# Designing a minibinder for bacterial DNA-deoxyinosine glycosylase

A phenylalanine on a β-strand is the landmark of this site on bacterial DNA-deoxyinosine glycosylase. Together with hydrophobic side chains from a neighboring helix, it forms a greasy patch bordered by charged residues. All structures and outcomes below are computed from a structural model, so treat them as plausible predictions that no experiment has checked.

Target sequence: MLELATSFPPIVGKAPKSLILGSMPGMESLKQQRYYAHPRNAFWPIMTSLFGESANLDYQQRCDLLIQKQIAVWDVLKSCRRPGSLDQHIETETIIANDFVDFLQRHPSITQIYFNGGKAEQVFKRYVIKQLEAAEISLIFHKLPSTSPTHAAMRFETKRQLWHQALSTPPI

Starting binder: RERIIFYLGNFNPANDDQAIAYLEAYINGDDDDDDDDDDDDDGDEEDRAAWRRMLRRAARRLLALYRERQRRRRQQ

A model of the two together, with the target as the first chain:
């Protein structure tokens, strides 16, 4: 029986303005302990191209780039039991979300959240939103097409354009 | 036409007047239906109600920012 899947700490600097959220790291990301580690995940190609950097940056350089651009990265779920490492087998009653009230209070410069895919938004609404409401935290939300290689319905260039548009023109 | 987009801040107004008008209409509830009073505490409906309240809060924040920017530009 597969063990409890546990997400890992955010990429975050001193004064992030934007927070990008996935639902739970995929198997390759968990194995490597690196965000969006699957070779065919579009996230890093999209982000490096947005800022005019080489696609060949190593992981630490990629994280430093995001921090420099005031972008934090995390996931909605902290842990869940996921037999066979398949998201469809997540045992709902074992889901624990990350503590976003604590995180956002520690990083009050974050004003915008970008959901990487609809699953991230779905679990955020289910497990997080009422806590944020009770804490009187106000944020602007964006939903973006998933960068996962399993999201093959949308071509890379279309994903890249939507991601670049959303991240390049924040409301204020 | 775009049920998902505007809580994401992607409504892309042409100018501050359009942004303000849109946000005022959103906040003031052109959806003046009383269905909000029918919400139960049966989980998914409570989550949807909280989500709607958070989206209105986001809209109020954006509105305040657009009004301040418009005020500053008119004084220059």
């Amino acid at each position: 029986m597969l063990e409890l899947a546990t997400s890992f700490p955010p990429i975050v600097g001193k004064a992030p303005k934007s927070l990008i959220l996935g639902s739970m790291p995929g198997m390759e990301s968990l194995k490597q302990q690196r965000y969006y580690a699957h070779p065919r995940n579009a996230f890093w190609p999209i982000m490096t191209s947005l800022f005019g950097e080489s696609a060949n940056l190593d992981y630490q350089q990629r994280c430093d780039l995001l921090i420099q651009k005031q972008i934090a990265v995390w996931d909605v779920l902290k842990s869940c039991r996921r037999p066979g490492s398949l998201d469809q087998h997540i045992e709902t009653e074992t889901i624990i979300a990350n503590d976003f009230v604590d995180f956002l209070q520690r990083h009050p410069s974050i004003t915008q959240i970008y959901f990487n895919g609809g699953k991230a938004e779905q679990v955020f609404k289910r497990y997080v939103i009422k806590q944020l409401e009770a804490a009187e935290i106000s944020l602007i939300f964006h939903k973006l097409p998933s960068t996962s290689p399993t999201h093959a319905a949308m071509r890379f260039e279309t994903k890249r354009q939507l991601w670049h548009q959303a991240l390049s023109t924040p409301p204020i | 036409r775009e049920r998902i987009i505007f809580y994401l801040g992607n409504f892309n107004p042409a100018n501050d007047d359009q942004a303000i008008a849109y946000l005022e209409a959103y906040i003031n509830g052109d959806d003046d239906d009383d269905d909000d009073d029918d919400d139960d505490d049966d989980g998914d409906e409570e989550d949807r109600a909280a989500w709607r309240r958070m989206l209105r809060r986001a809209a109020r924040r954006l509105l305040a920012l657009y009004r301040e920017r418009q005020r500053r530009r008119r004084q220059q």

The binder has 76 residues, so every residue numbered above 100 belongs to the target, including that phenylalanine, F141. At the start, the binder's helix 3 supplies most of the interface. W51 and M54 cover the patch around F141 and I129, while E46 and D47 pair with K130, and R53 with E133. From helix 1, L8 rests on F141 and H142.

Each trial mutates the parent sequence, meaning the best design so far.

## Trial 1: E46D

E46D is predicted to leave binding about the same, and the parent sequence stays. In helix 3, E46 lies against the target's K130 and forms a salt bridge with it, whereas the shorter aspartate hardly reaches. The bridge may be dispensable because D47 also pairs with that lysine.

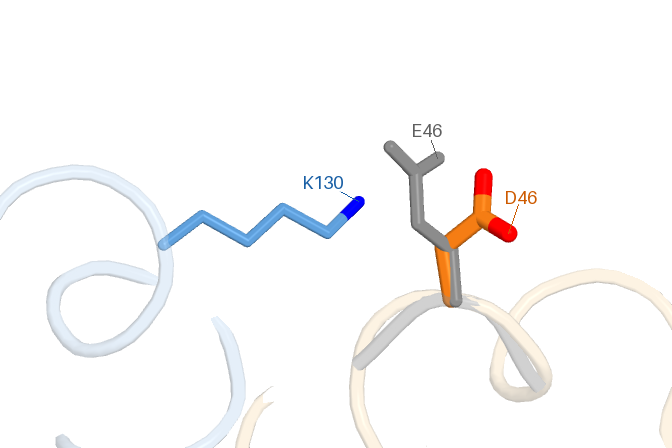
E46D beside K130, with the old side chain in gray, the new one in orange and the target in blue. Each close-up shows one of several predicted models, with close polar atoms joined by dashes; the description keeps to bonds found in a majority of the models.

## Trial 2: E46N, A50G, R53F, L65Y

Together, E46N, A50G, R53F and L65Y are expected to hurt badly, and none is kept. In the parent sequence, these helix 3 positions meet K130 (E46 and A50), E133 (R53) and I172 (L65). The variant cannot be placed reliably on the target, so its contacts are unknown. Removing charge pairs while putting glycine in a helix could be costly, but no single mutation can be blamed.

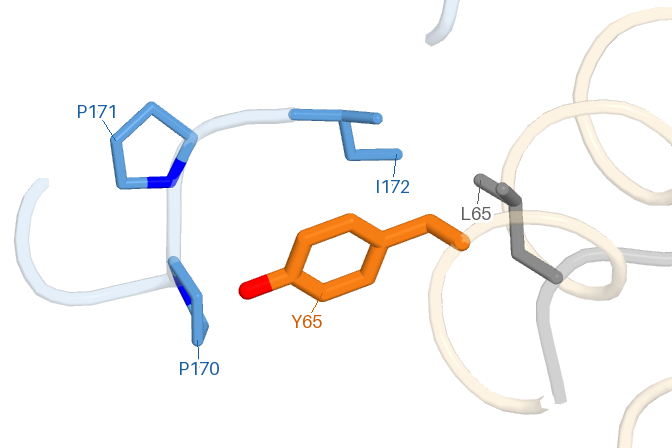
L65Y with the target's P170, P171 and I172.

## Trial 3: I5T, F6E, L8T, N12P

The combination of I5T, F6E, L8T and N12P is predicted to boost binding, and it becomes the parent sequence. Positions 5, 6 and 12 previously had no stable contact. Now the binder shifts, and in helix 1, T5 hydrogen bonds to E121, rests on F141 and H142, and makes a backbone-to-backbone hydrogen bond with K143. Next door, E6 forms a salt bridge with K143.

T8 trades leucine's packing for a hydrogen bond to H142, and the loop residue P12 meets Q165, while Y66 leaves I172. Helix 1 seems to have found a polar match for the target's strand, though this trial alone cannot divide the credit.

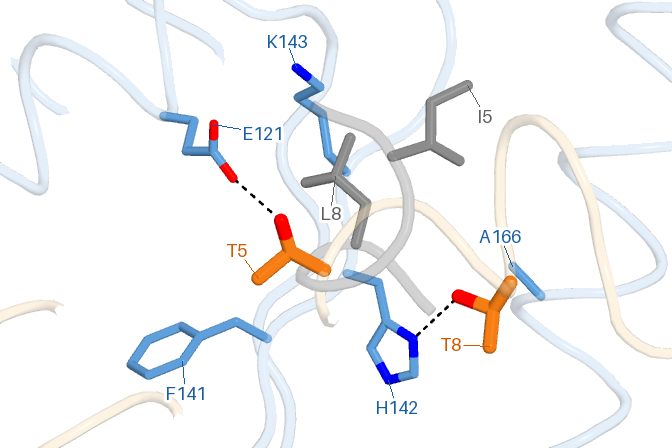
L8T and I5T near the target's E121, F141, H142 and K143, with the old binder overlaid on the new pose.

## Trial 4: G9A

G9A is expected to help and is carried forward. Glycine at this helix 1 position only grazes K143, L144 and L162, and alanine sits just as lightly against L144, L162, Q165 and A166. The contacts explain little, so the gain may come from alanine's stronger preference for a helix.

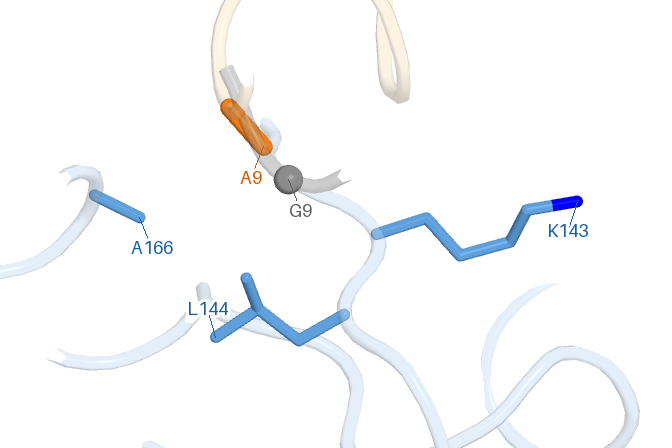
G9A with the target's K143, L144 and A166.

## Trial 5: D40L

Predicted binding hardly moves with D40L, which is not adopted. D40, in a binder loop, only brushes Q122, and leucine finds no lasting partner. Elsewhere, Y66 moves from P171 to P170, which R69 also reaches, with no apparent net benefit.

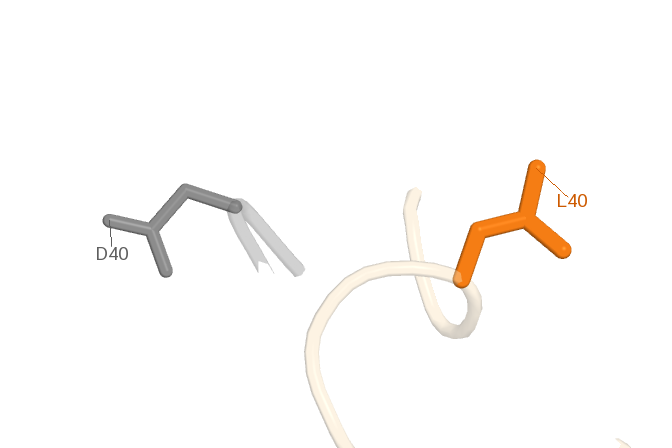
D40L, with the old binder overlaid on the new pose and no target residue near enough to draw.

## Trial 6: L65M

L65M is expected to make little difference, so leucine stays. Both side chains lie against P171 and I172 from helix 3, suggesting that either flexible methionine or branched leucine suits this hydrophobic spot. New contacts from T8 to T169 and from A9 to L162 bring no clear advantage.

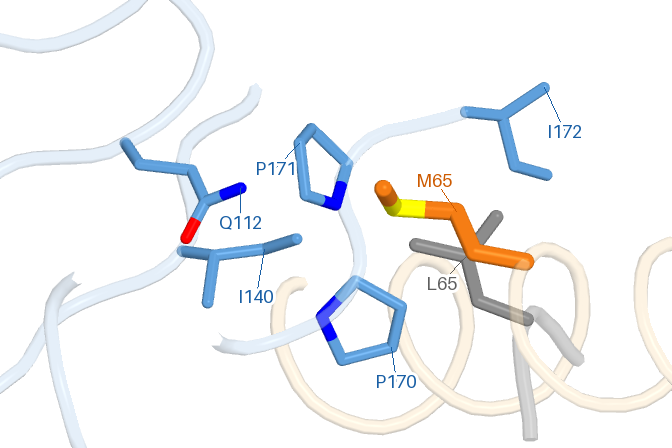
L65M among the target's Q112, I140, P170, P171 and I172.

## Trial 7: R61E

R61E is predicted to diminish binding sharply and is discarded. From helix 3, arginine stretches across T111 and I140 and hydrogen bonds to both the backbone and side chain of S138. Glutamate retains only the side-chain bond. T5 also loses its backbone bond to K143, and L65 leaves P171, although Y66 gains I172. Arginine's reach and hydrogen bond donors probably help seat the whole binder.

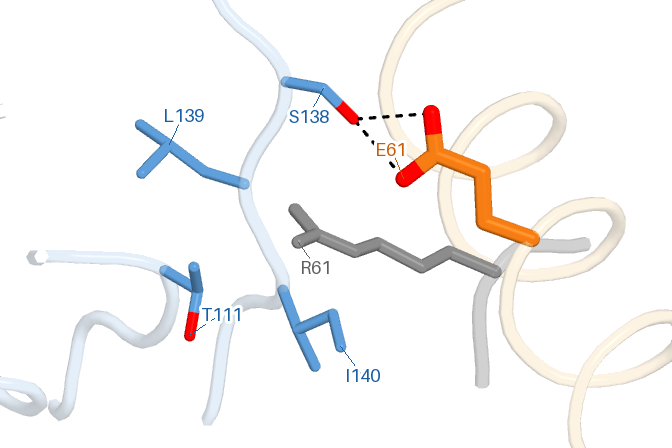
R61E with the target's T111, S138, L139 and I140.

## Trial 8: E6S

E6S is expected to hurt, so the parent sequence keeps its glutamate. E6 lies along K143 and pairs with its charge, while the short, neutral serine scarcely reaches it. M54 also loses contact with L132. This single mutation suggests that the salt bridge and packing at position 6 are worth having.

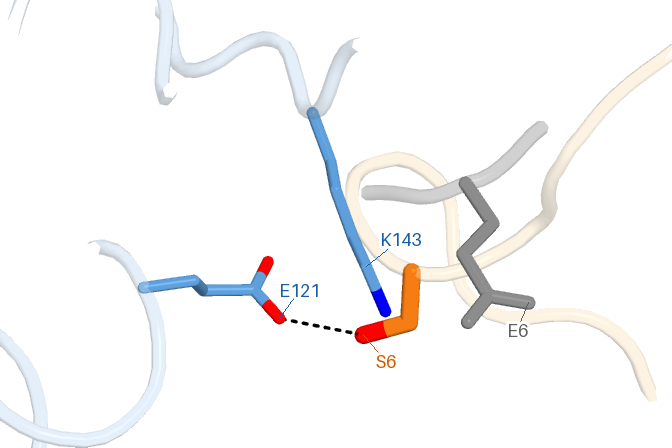
E6S near the target's E121 and K143, with the old binder overlaid on the new pose.

## Trial 9: T5I

T5I, a return to the starting residue, is predicted to diminish binding greatly, and threonine stays. Isoleucine touches K143 but gives up the hydrogen bond to E121, the backbone bond to K143 and the packing on F141 and H142. Packing of E6 on K143 and of M54 on L132 goes too.

Both residues are β-branched, but only threonine has a hydroxyl. That group, along with the smaller size, likely lets helix 1 settle close to the strand.

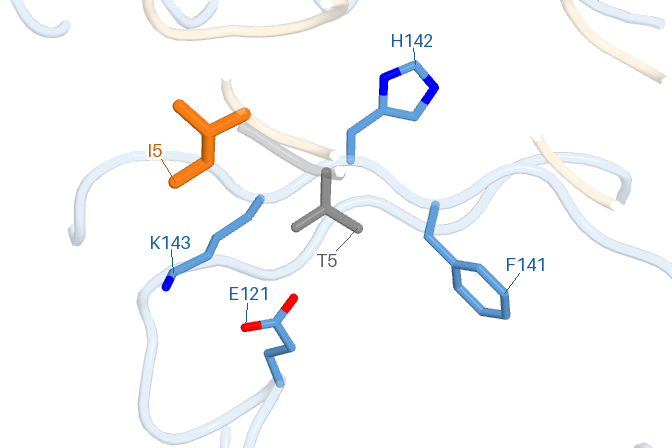
T5I with the target's E121, F141, H142 and K143.

## Trial 10: G43L

G43L is predicted to boost binding and joins the parent sequence. Glycine, in the loop before helix 3, has no persistent contact, whereas leucine lies against K125 and R126. Lysine and arginine carry their charges on long hydrocarbon stems, which probably give leucine a useful surface. Meanwhile A9 gains packing on L162 and D47 on K130, though W51 loses F115.

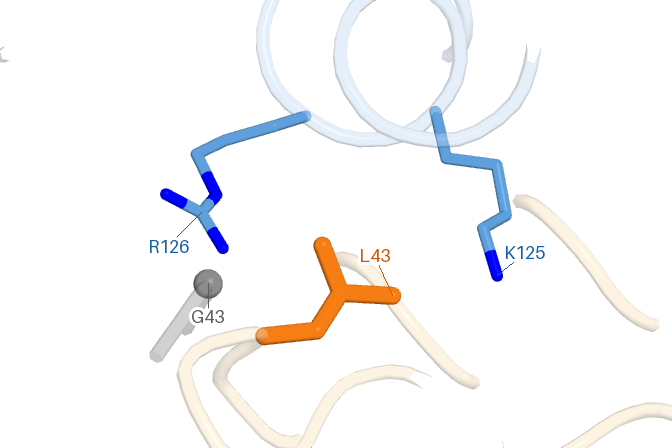
G43L with the target's K125 and R126.

## Trial 11: E46D, A50E, R57Q, L62I

Making E46D, A50E, R57Q and L62I at once is expected to hurt severely, and the set is dropped. Beforehand, E46 and A50 engage K130, R57 skims E133 and S138, and L62 sits on I140 and P171. The model gives no trustworthy arrangement for the variant. E46D was about neutral in an earlier background, so suspicion falls on the other helix 3 mutations or on the combination.

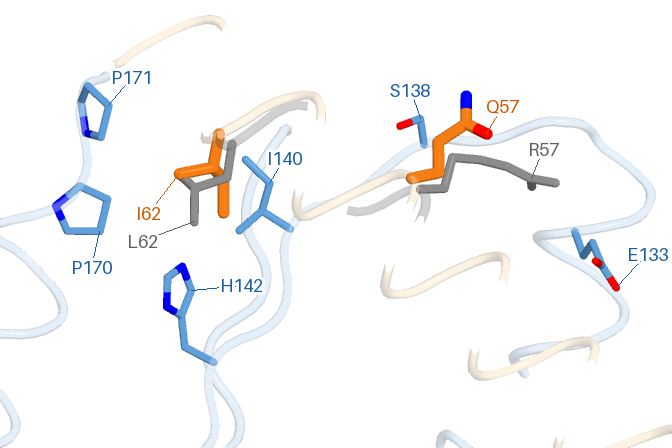
L62I and R57Q near the target's E133, S138, I140 and P171, with the variant overlaid on the earlier pose.

## Trial 12: N10L

N10L is predicted to diminish binding, so asparagine remains. N10, in helix 1, has only a glancing contact with L162, and leucine makes no steady one. A9 also slips off L162, and R69 loses its hydrogen bond to the T169 backbone. The cost may therefore be indirect, through how the helices sit.

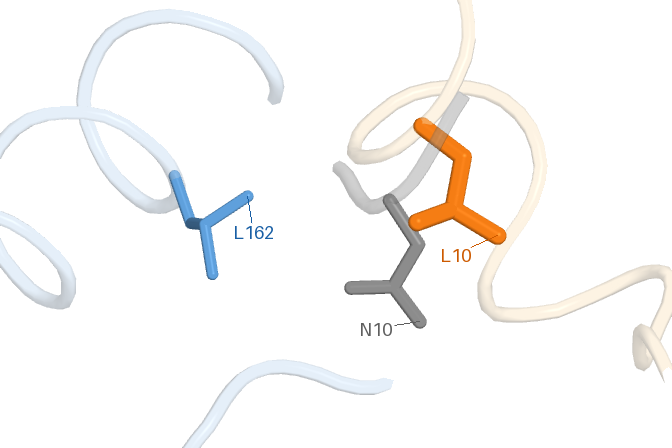
N10L with the target's L162.

## Trial 13: A9Y, D39E, D40Y, R61V

As a group, A9Y, D39E, D40Y and R61V are expected to hurt and are not kept. Where alanine meets just L162, Y9 also covers K143, L144 and P145 and hydrogen bonds to the K143 backbone. In the loop, Y40 settles on Q122, and position 39 remains unengaged.

V61, however, holds only I140, losing T111 and the S138 backbone bond, and both P13 and R69 let go of T169. Given trial 7, losing arginine is a plausible cause, but it is not isolated here. Added contacts do not guarantee a better design.

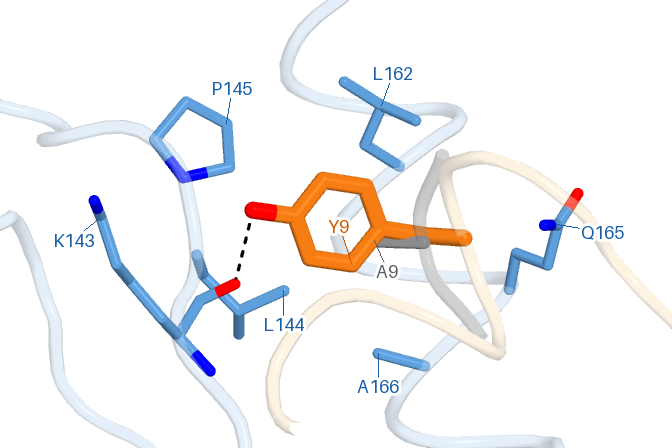
A9Y among the target's K143, L144, P145, L162, Q165 and A166.

## Trial 14: I4F

The prediction for I4F is diminished binding, leaving the parent sequence as it is. Neither residue makes a stable target contact from this helix 1 position, yet A9 loses L162, P13 loses T169 and R61 loses I140. Perhaps the larger ring disturbs the binder's own packing.

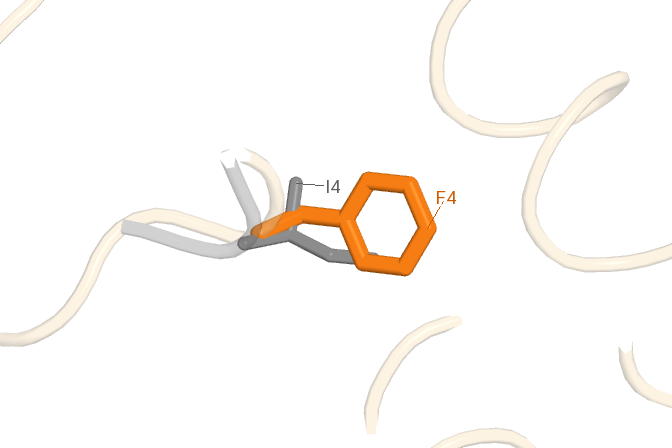
I4F, with no target residue near enough to draw.

## Trial 15: E6D, N10W, A58V, R69V

E6D, N10W, A58V and R69V together are expected to hurt a great deal and are set aside. D6 keeps the charge but loses K143, consistent with length mattering here. W10 finds no partner, and V69 gives up arginine's contacts with T169 and P171. Packing by T5, A9 and P13 also thins.

There are gains: V58 presses on L139 and I140, which alanine only brushed, D40 pairs with K125, and M54 reaches S138. These apparently cannot offset the losses.

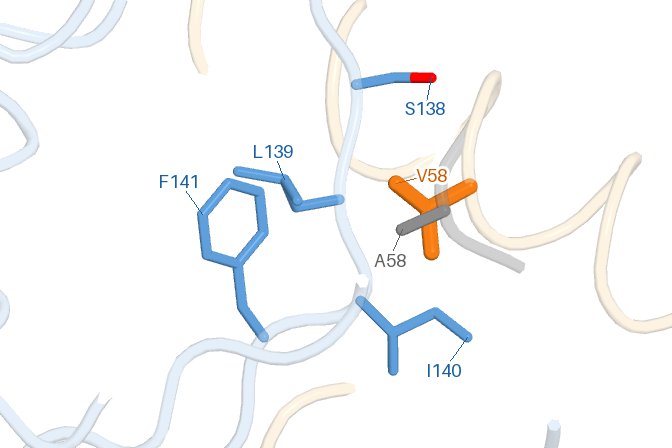
A58V with the target's S138, L139, I140 and F141.

## Trial 16: E6D, R53H, L55D, Y66F

Combining E6D, R53H, L55D and Y66F is predicted to diminish binding drastically, and the parent sequence stands. Originally, E6 pairs with K143, R53 pairs with E133, L55 grazes F141 and Y66 rests on P171. The variant's placement is too uncertain to read contacts from. Weakened salt bridges and a new charge beside the hydrophobic patch are both possible causes.

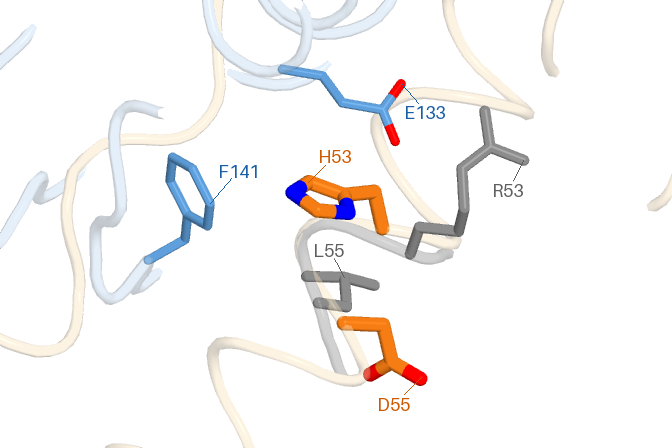
L55D and R53H near the target's E133 and F141, with the variant overlaid on the earlier pose.

## What this target wants from a binder

The best design comes from trial 10. It carries I5T, F6E, L8T, G9A, N12P and G43L, has a confidently modelled interface, and is predicted to bind far better than the start.

Final binder: RERITEYTANFPPANDDQAIAYLEAYINGDDDDDDDDDDDDDLDEEDRAAWRRMLRRAARRLLALYRERQRRRRQQ

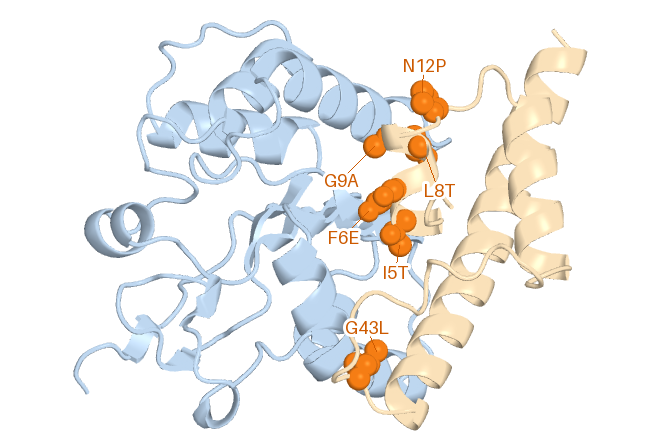
The final complex, with the target in pale blue, the binder in pale orange and side chains that differ from the start as orange spheres.

The predictions favor a hydrophobic center with well-placed polar groups around it. W51 and M54 cover the target's I129 and F141, although neither was mutated. The clearest evidence supports threonine at binder position 5 for E121 and the strand backbone, glutamate at 6 for K143, and arginine at 61 for T111, S138 and I140.

They also favor alanine over glycine at 9, and leucine at 43 against K125 and R126. The best model keeps complementary charges facing K130 and E133 and hydrophobic residues around P171, with leucine or methionine tolerated at 65.

The changes to avoid, on these predictions, are replacing T5 with isoleucine, shortening E6, reversing the charge at 61, and adding hydrophobic bulk at 4 or 10, where it finds no target surface. Changing several helix 3 contact residues at once also fares poorly.